Reshaping a nanobody against an Actinoplanes response regulator domain

A lone lysine, set in a loop just ahead of a proline, stood out among the acidic, polar and hydrophobic residues of this binding site. It belonged to our target, a response regulatory domain-containing protein from Actinoplanes. Nothing here was measured: the complexes were predicted, and effects on binding were computed from their interfaces.

The target sequence was: MHQPTILVVEDDPDILEVTELALKSRGFQTLGASAGADAVDICRTRQGQIDAIVADLSIPGDQSRFTDTVAAEYPNIKIVYATGIPRHIALSTGMVQANAPYLQKPVDADLLASVLRGQLLGTG

The starting nanobody was: QVQLQESGGGLVQAGGSLRLSCAASGSTSSIFYIGWYRQAPGKEREQVAGIIDGRILYYADSVKGRFTISRDNDTVYLQMNSLKPEDTAVYYCAATTNKHRMDEEDMGYWGQGTQVTVSS

Predicted structure:
Amino acid sequence: MHQPTILVVEDDPDILEVTELALKSRGFQTLGASAGADAVDICRTRQGQIDAIVADLSIPGDQSRFTDTVAAEYPNIKIVYATGIPRHIALSTGMVQANAPYLQKPVDADLLASVLRGQLLGTG
Amino acid sequence: QVQLQESGGGLVQAGGSLRLSCAASGSTSSIFYIGWYRQAPGKEREQVAGIIDGRILYYADSVKGRFTISRDNDTVYLQMNSLKPEDTAVYYCAATTNKHRMDEEDMGYWGQGTQVTVSS
Repeated sequence: MHQPTILVVEDDPDILEVTELALKSRGFQTLGASAGADAVDICRTRQGQIDAIVADLSIPGDQSRFTDTVAAEYPNIKIVYATGIPRHIALSTGMVQANAPYLQKPVDADLLASVLRGQLLGTG
Repeated sequence: QVQLQESGGGLVQAGGSLRLSCAASGSTSSIFYIGWYRQAPGKEREQVAGIIDGRILYYADSVKGRFTISRDNDTVYLQMNSLKPEDTAVYYCAATTNKHRMDEEDMGYWGQGTQVTVSS
């Protein structure tokens, strides 16, 4: 496949729509989820055939953190955080995967696409 | 649409304890982040502790293990134990409804501040 598939996880429907449109215009296929449980279900239904996740950390009700579940079940899926939570808070509370890129909102679409391309090139 | 009012500041000896309160009123269900900042004389204001999304607790390294943040309905508490002279500052309650930006400059609501003075 020449178009990577990105799962965008965002509970704000306007941000989800804008992010998916911006990534599609930049050569990505996208899937959307508004809750962490839905994101995990999508990964399972696709048998891990998702190249990366763009993850918001402020998803309501995500006590067990869906990114931890995905990382355990599908370690090859790249995780890029795009969230309003400052990085120092996310690190100090243990919310994030080690060494995953962290983009604080508002996220520039060109920057997000560049970060995703960099993550996916590095997977060889 | 959110108003914050601090109380509980005062003078305390080193090693002592104080409990700060921040009463929130107005559209409090829309608060995404609420917490405490402090500013000592001649220093930049710094984040102390906060509650994200009503459940995730943040503490600055300088206060971990000594300070505890908690919430009861619309009142946020900061229990400050084992106080040191370095904790002397004006403490501000601050909040935002914006889950997409939570830096200090993005806090839309601030209390007036309450003085904490820790004598040696």

Each step made one swap in the template, meaning the best nanobody so far.

We began in the binding loop CDR3, with M102F. The methionine lay against the target's Ile85 and Pro86, and its backbone hydrogen-bonded to that of Gly84. Predicted affinity fell, and methionine stayed. The variant could not be placed on the target with confidence, so its contacts offered no explanation.

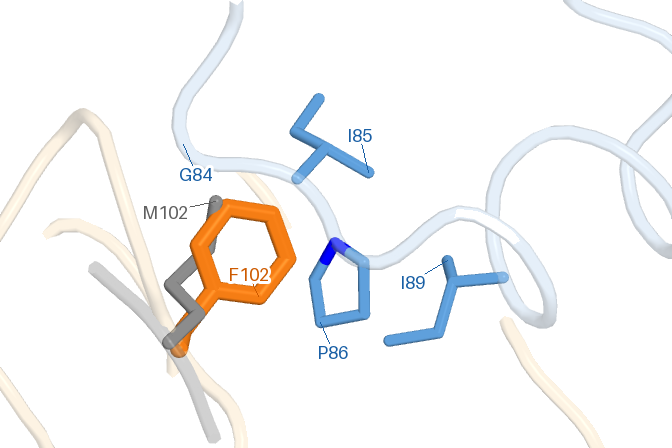
M102F laid onto the template's pose, with the old side chain gray, the new one orange, and target Gly84, Ile85, Pro86 and Ile89 blue. Dashes in these pictures mark polar contacts in a single prediction; some don't hold up in repeat predictions, and the text doesn't count them.

Next door, D103L replaced an aspartate that hydrogen-bonded to the target's Gln104. The calculation favored the swap, and it entered the template. Leucine rested against both Gln104 and Pro86 of the target, suggesting that nonpolar contact was worth more here than a charged group's hydrogen bond.

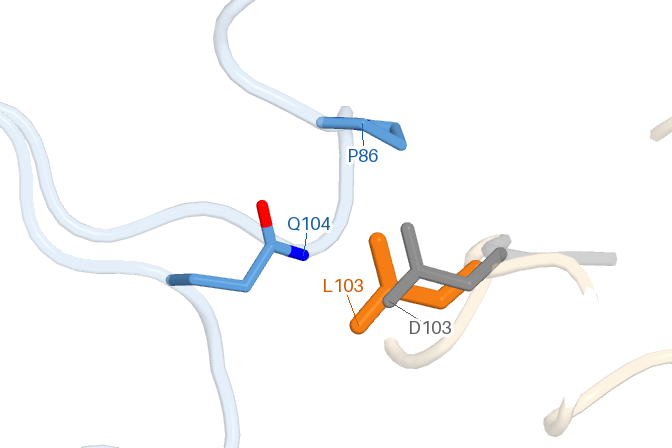
D103L beside target Pro86 and Gln104.

Still in CDR3 came H100N. The histidine hydrogen-bonded to the target's Asp12 and Lys105 and leaned on Ile15 and Lys105. Predicted binding was stronger, so asparagine was kept. It retained only the Lys105 interactions, and the nanobody's Lys64 lost a hydrogen bond to target Ser92. Perhaps a compact polar group sat more comfortably beside Lys105, though the contacts alone did not explain the gain.

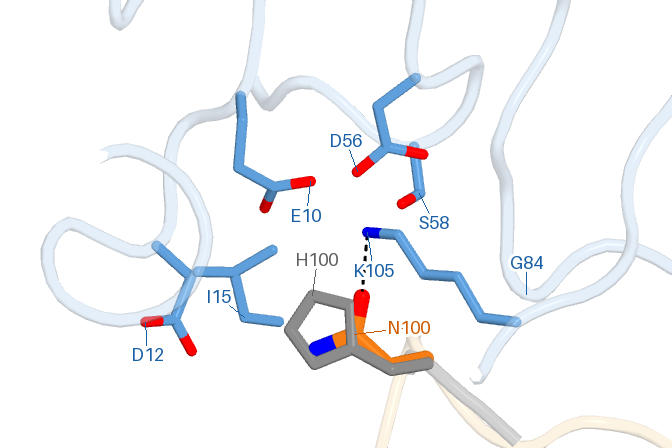
H100N among target residues including Asp12, Ile15 and Lys105.

In CDR2, Y59E replaced a tyrosine that only grazed the target's Ser92. The predicted effect was about neutral, and the template stood. Glutamate found no lasting partner, as might be expected at the fringe of an interface. The nanobody's Lys99 gained contacts with target Asp11 and Ser58, to no net benefit.

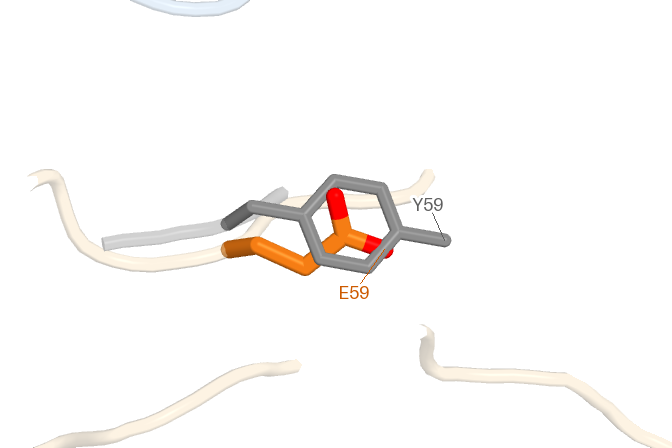
Y59E, with no target residue near enough to draw.

The next step, F32Y, added a hydroxyl to a CDR1 ring lying against the target's Ser58. Predicted affinity rose, and tyrosine was carried forward. The ring still touched the same serine, with no new hydrogen bond to account for the improvement.

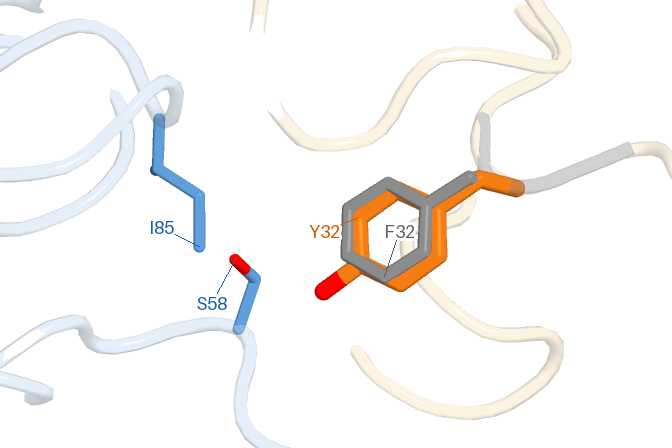
F32Y near target Ser58 and Ile85.

Back in CDR2, L57R changed a leucine that just brushed the target's Thr93. The predicted effect was positive, and arginine joined the template. Its contact was equally faint, so direct interactions did not supply the reason. A charged side chain may have suited this peripheral spot better than a greasy one.

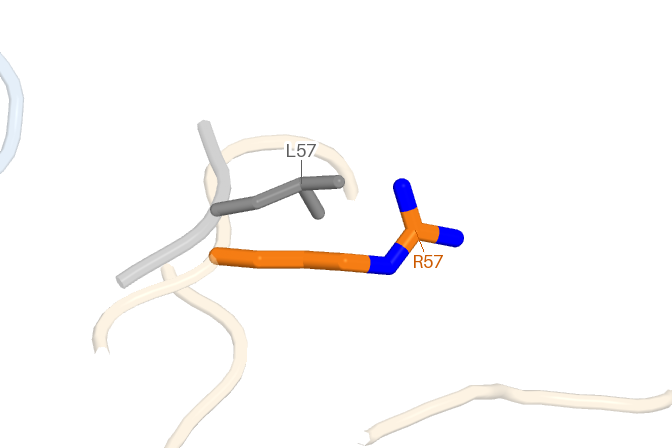
L57R, with the target too distant to appear.

With M102W we returned to the CDR3 methionine, which now nestled against the target's loop from Gly84 to Pro86. Predicted binding was much weaker, and the swap was dropped. Tryptophan kept those contacts, reached target Ile89 and hydrogen-bonded to the Gly84 backbone, while the nanobody's Gln47 and Ile52 gained contacts too. Accommodating so large a ring may have strained the fit, however full the interface looked.

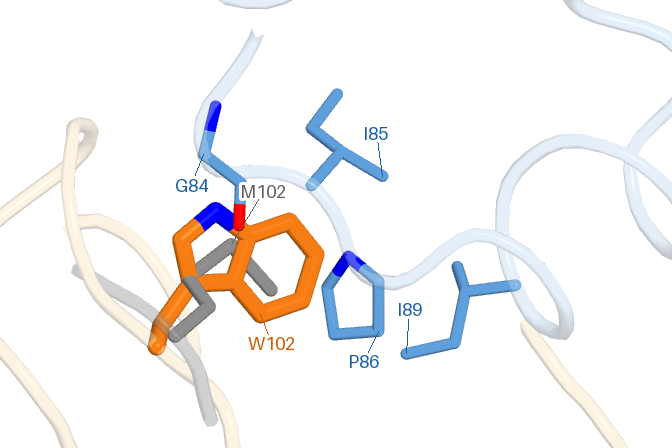
M102W against target Gly84, Ile85, Pro86 and Ile89.

Then R57G removed the CDR2 side chain that skimmed the target's Thr93. This was disfavored by the calculation, and arginine remained. Glycine made similarly slight contact, while the hydrogen bond from the nanobody's Lys64 to target Ser92, present again in the template, disappeared. Either the lost charge or a looser backbone could have been responsible.

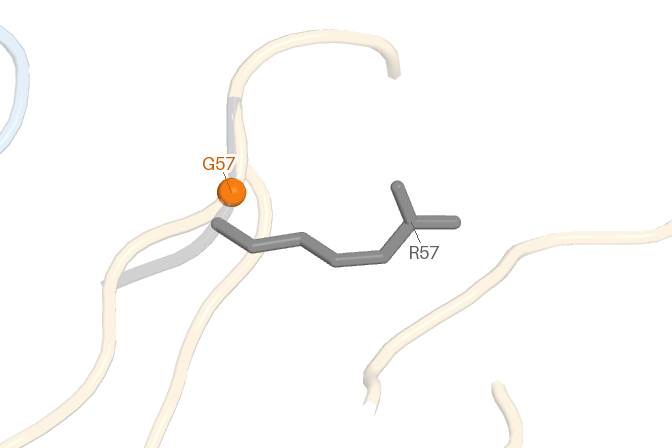
R57G, with no target residue in drawing range.

In CDR3, L103Y exchanged the leucine resting on the target's Pro86 and Gln104. Predicted affinity fell sharply, so leucine stayed. Tyrosine touched both and added a hydrogen bond to Gln104, but the nanobody's Ile52 came away from target Ile89, and its Met102 from target Gly84. The longer, rigid side chain probably disturbed the surrounding fit.

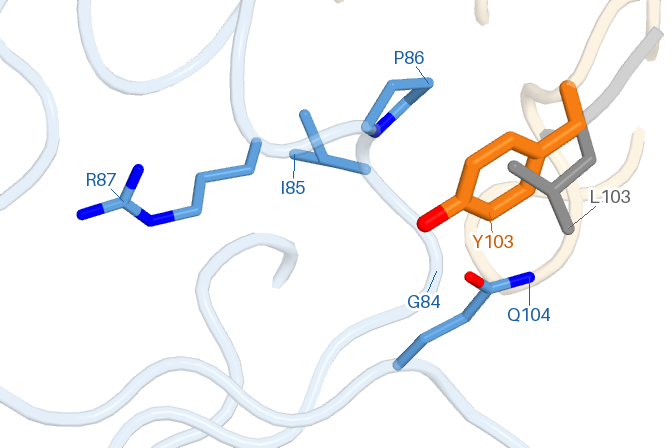
L103Y beside target Gly84 through Arg87, and Gln104.

R57K traded one positive residue for another where CDR2 passed the target's Thr93. Predicted binding was essentially unchanged, and the template kept arginine. Lysine, too, hardly reached the threonine. Taken with leucine and glycine, this suggested a preference for a long, positively charged side chain, perhaps through solvation or distant attraction to an acidic target.

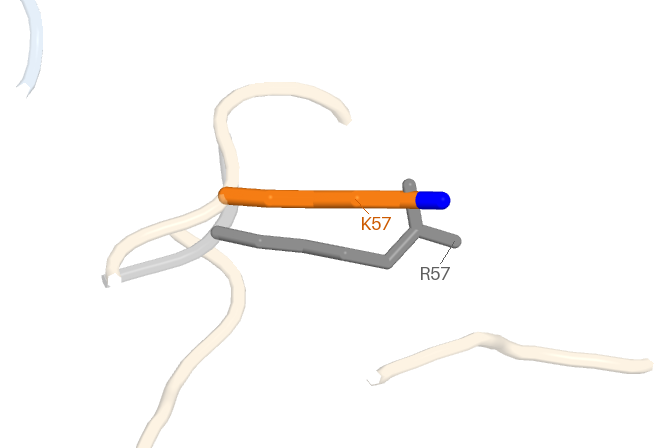
R57K, without any nearby target residue.

Another arginine changed in R101Y, this one in CDR3 and lying on the target's Pro106. The swap was expected to hurt and was set aside. Tyrosine touched target Lys105 as well as Pro106, so lost contact was no explanation. The arginine's charge or flexibility may have mattered.

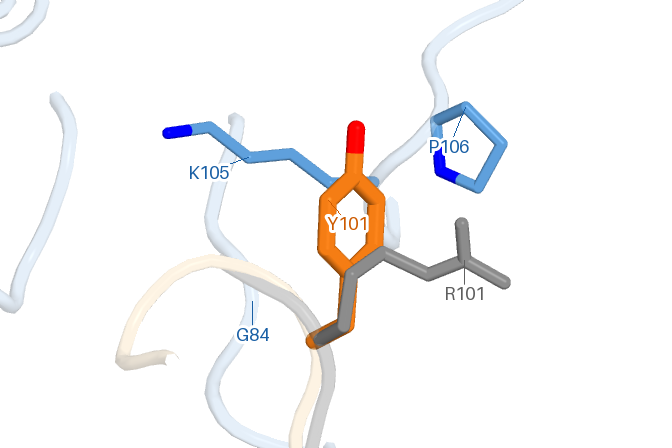
R101Y near target Gly84, Lys105 and Pro106.

M102Y again replaced the methionine covering the target's Gly84, Ile85 and Pro86. The predicted effect was negative, leaving the template as it was. Tyrosine hydrogen-bonded to target Ser58 and, through its backbone, to Gly84, but left Pro86. Meanwhile the nanobody's Lys99 lost contacts with Ser58, although its Asn100 gained a hydrogen bond to target Asp12. Phenylalanine, tryptophan and tyrosine had all fallen short, implying that this spot suited a slender, flexible chain.

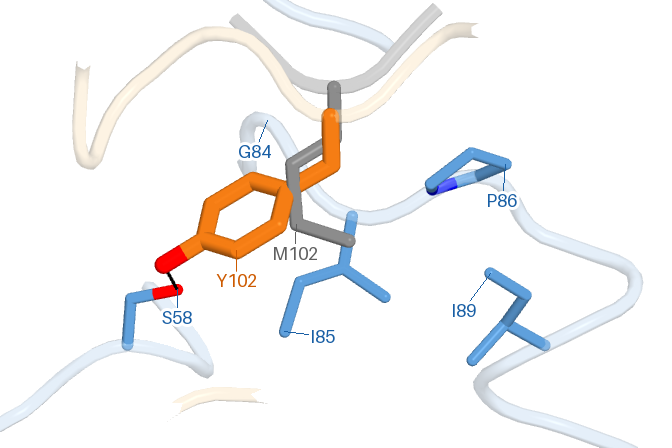
M102Y among target Ser58, Gly84, Ile85, Pro86 and Ile89.

In CDR2, I56V trimmed one carbon from an isoleucine seated against the target's Thr93 and Met95. The calculation strongly disfavored it, and isoleucine was retained. No reliable binding arrangement emerged for the variant, so the idea that valine was too short for this patch remained a guess.

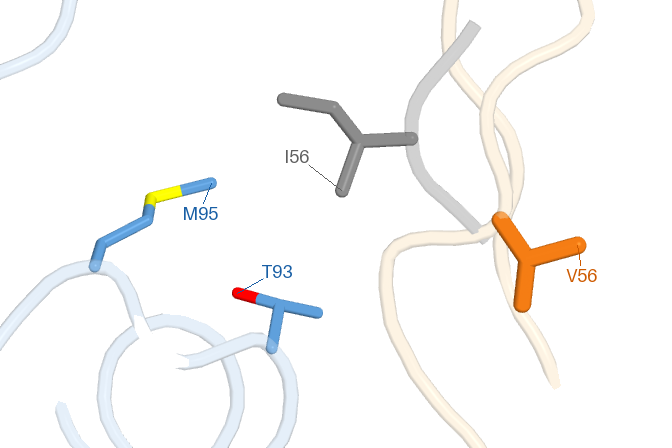
I56V laid onto the template's pose, beside target Thr93 and Met95.

N100Q lengthened the CDR3 asparagine that touched and hydrogen-bonded to the target's Lys105. Predicted binding weakened, and asparagine stayed. Glutamine held Lys105 and reached target Ile15, but the nanobody's Lys99 lost its salt bridge to target Asp56 and contacts with Ser58. Since histidine had also done less well than asparagine, the larger side chains may have crowded this corner.

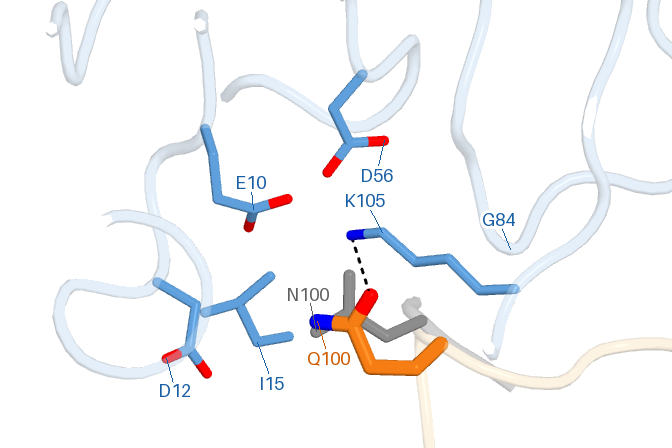
N100Q among target residues including Ile15, Asp56 and Lys105.

K99N changed the neighboring lysine, which formed salt bridges with the target's Asp11 and Asp56 and both touched and hydrogen-bonded to Ser58. Predicted affinity fell steeply, and lysine was kept. Asparagine hydrogen-bonded to Asp11 and Ser58 but could form no salt bridge. The nanobody's Tyr32 and Asp53 picked up target Pro60, while its Ile52, Met102 and Leu103 shed contacts. A positive charge reaching between the aspartates had probably helped to seat the whole binder.

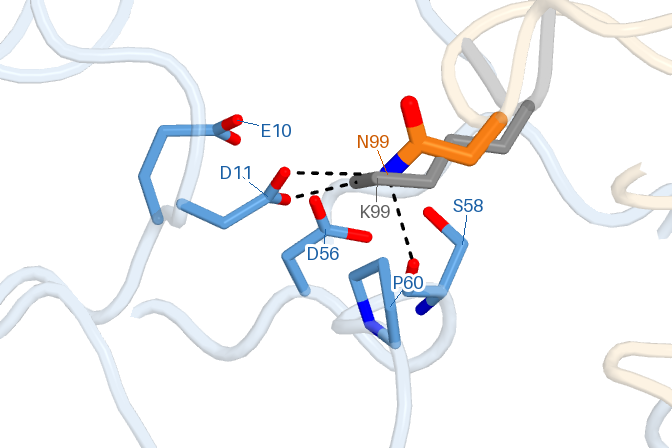
K99N near target Glu10, Asp11, Asp56, Ser58 and Pro60.

The best design therefore carried F32Y, L57R, H100N and D103L. Its predicted binding was far stronger than that of the starting nanobody, though confidence in the modelled interface was only moderate.

Its sequence was: QVQLQESGGGLVQAGGSLRLSCAASGSTSSIYYIGWYRQAPGKEREQVAGIIDGRIRYYADSVKGRFTISRDNDTVYLQMNSLKPEDTAVYYCAATTNKNRMLEEDMGYWGQGTQVTVSS

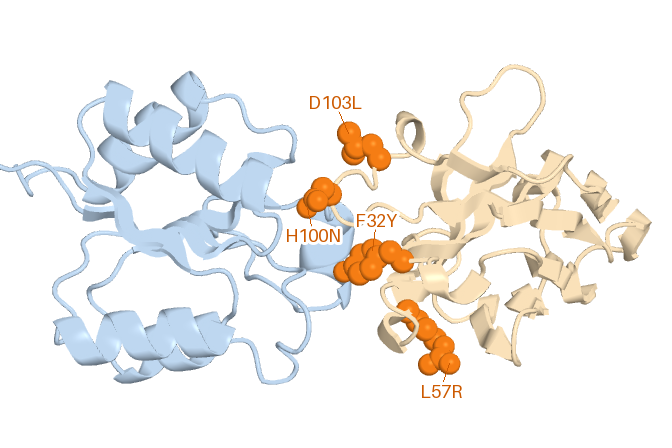
The final complex, with the target pale blue, the nanobody pale orange and the changed side chains as orange spheres.

So what did this target want from a binder? In CDR3, the predictions favored lysine at 99 to reach the target's Asp11 and Asp56, compact asparagine at 100 for its Lys105, and arginine at 101 over its Pro106. Around the target's Pro86 they preferred nonaromatic, hydrophobic side chains, with methionine at 102 and leucine at 103.

Elsewhere in the nanobody, they favored isoleucine at 56 against target Thr93 and Met95, tyrosine at 32, and either arginine or lysine at 57, while 59 tolerated glutamate. The nanobody's Gln47, Ile52, Tyr58 and Lys64 met the target helix bearing His88, Ile89 and Ser92, but were never varied.

The predictions argued against removing the charge at 99, enlarging 100, shortening 56, putting glycine at 57, or placing aromatic rings at 101 through 103, even when those rings brought new contacts.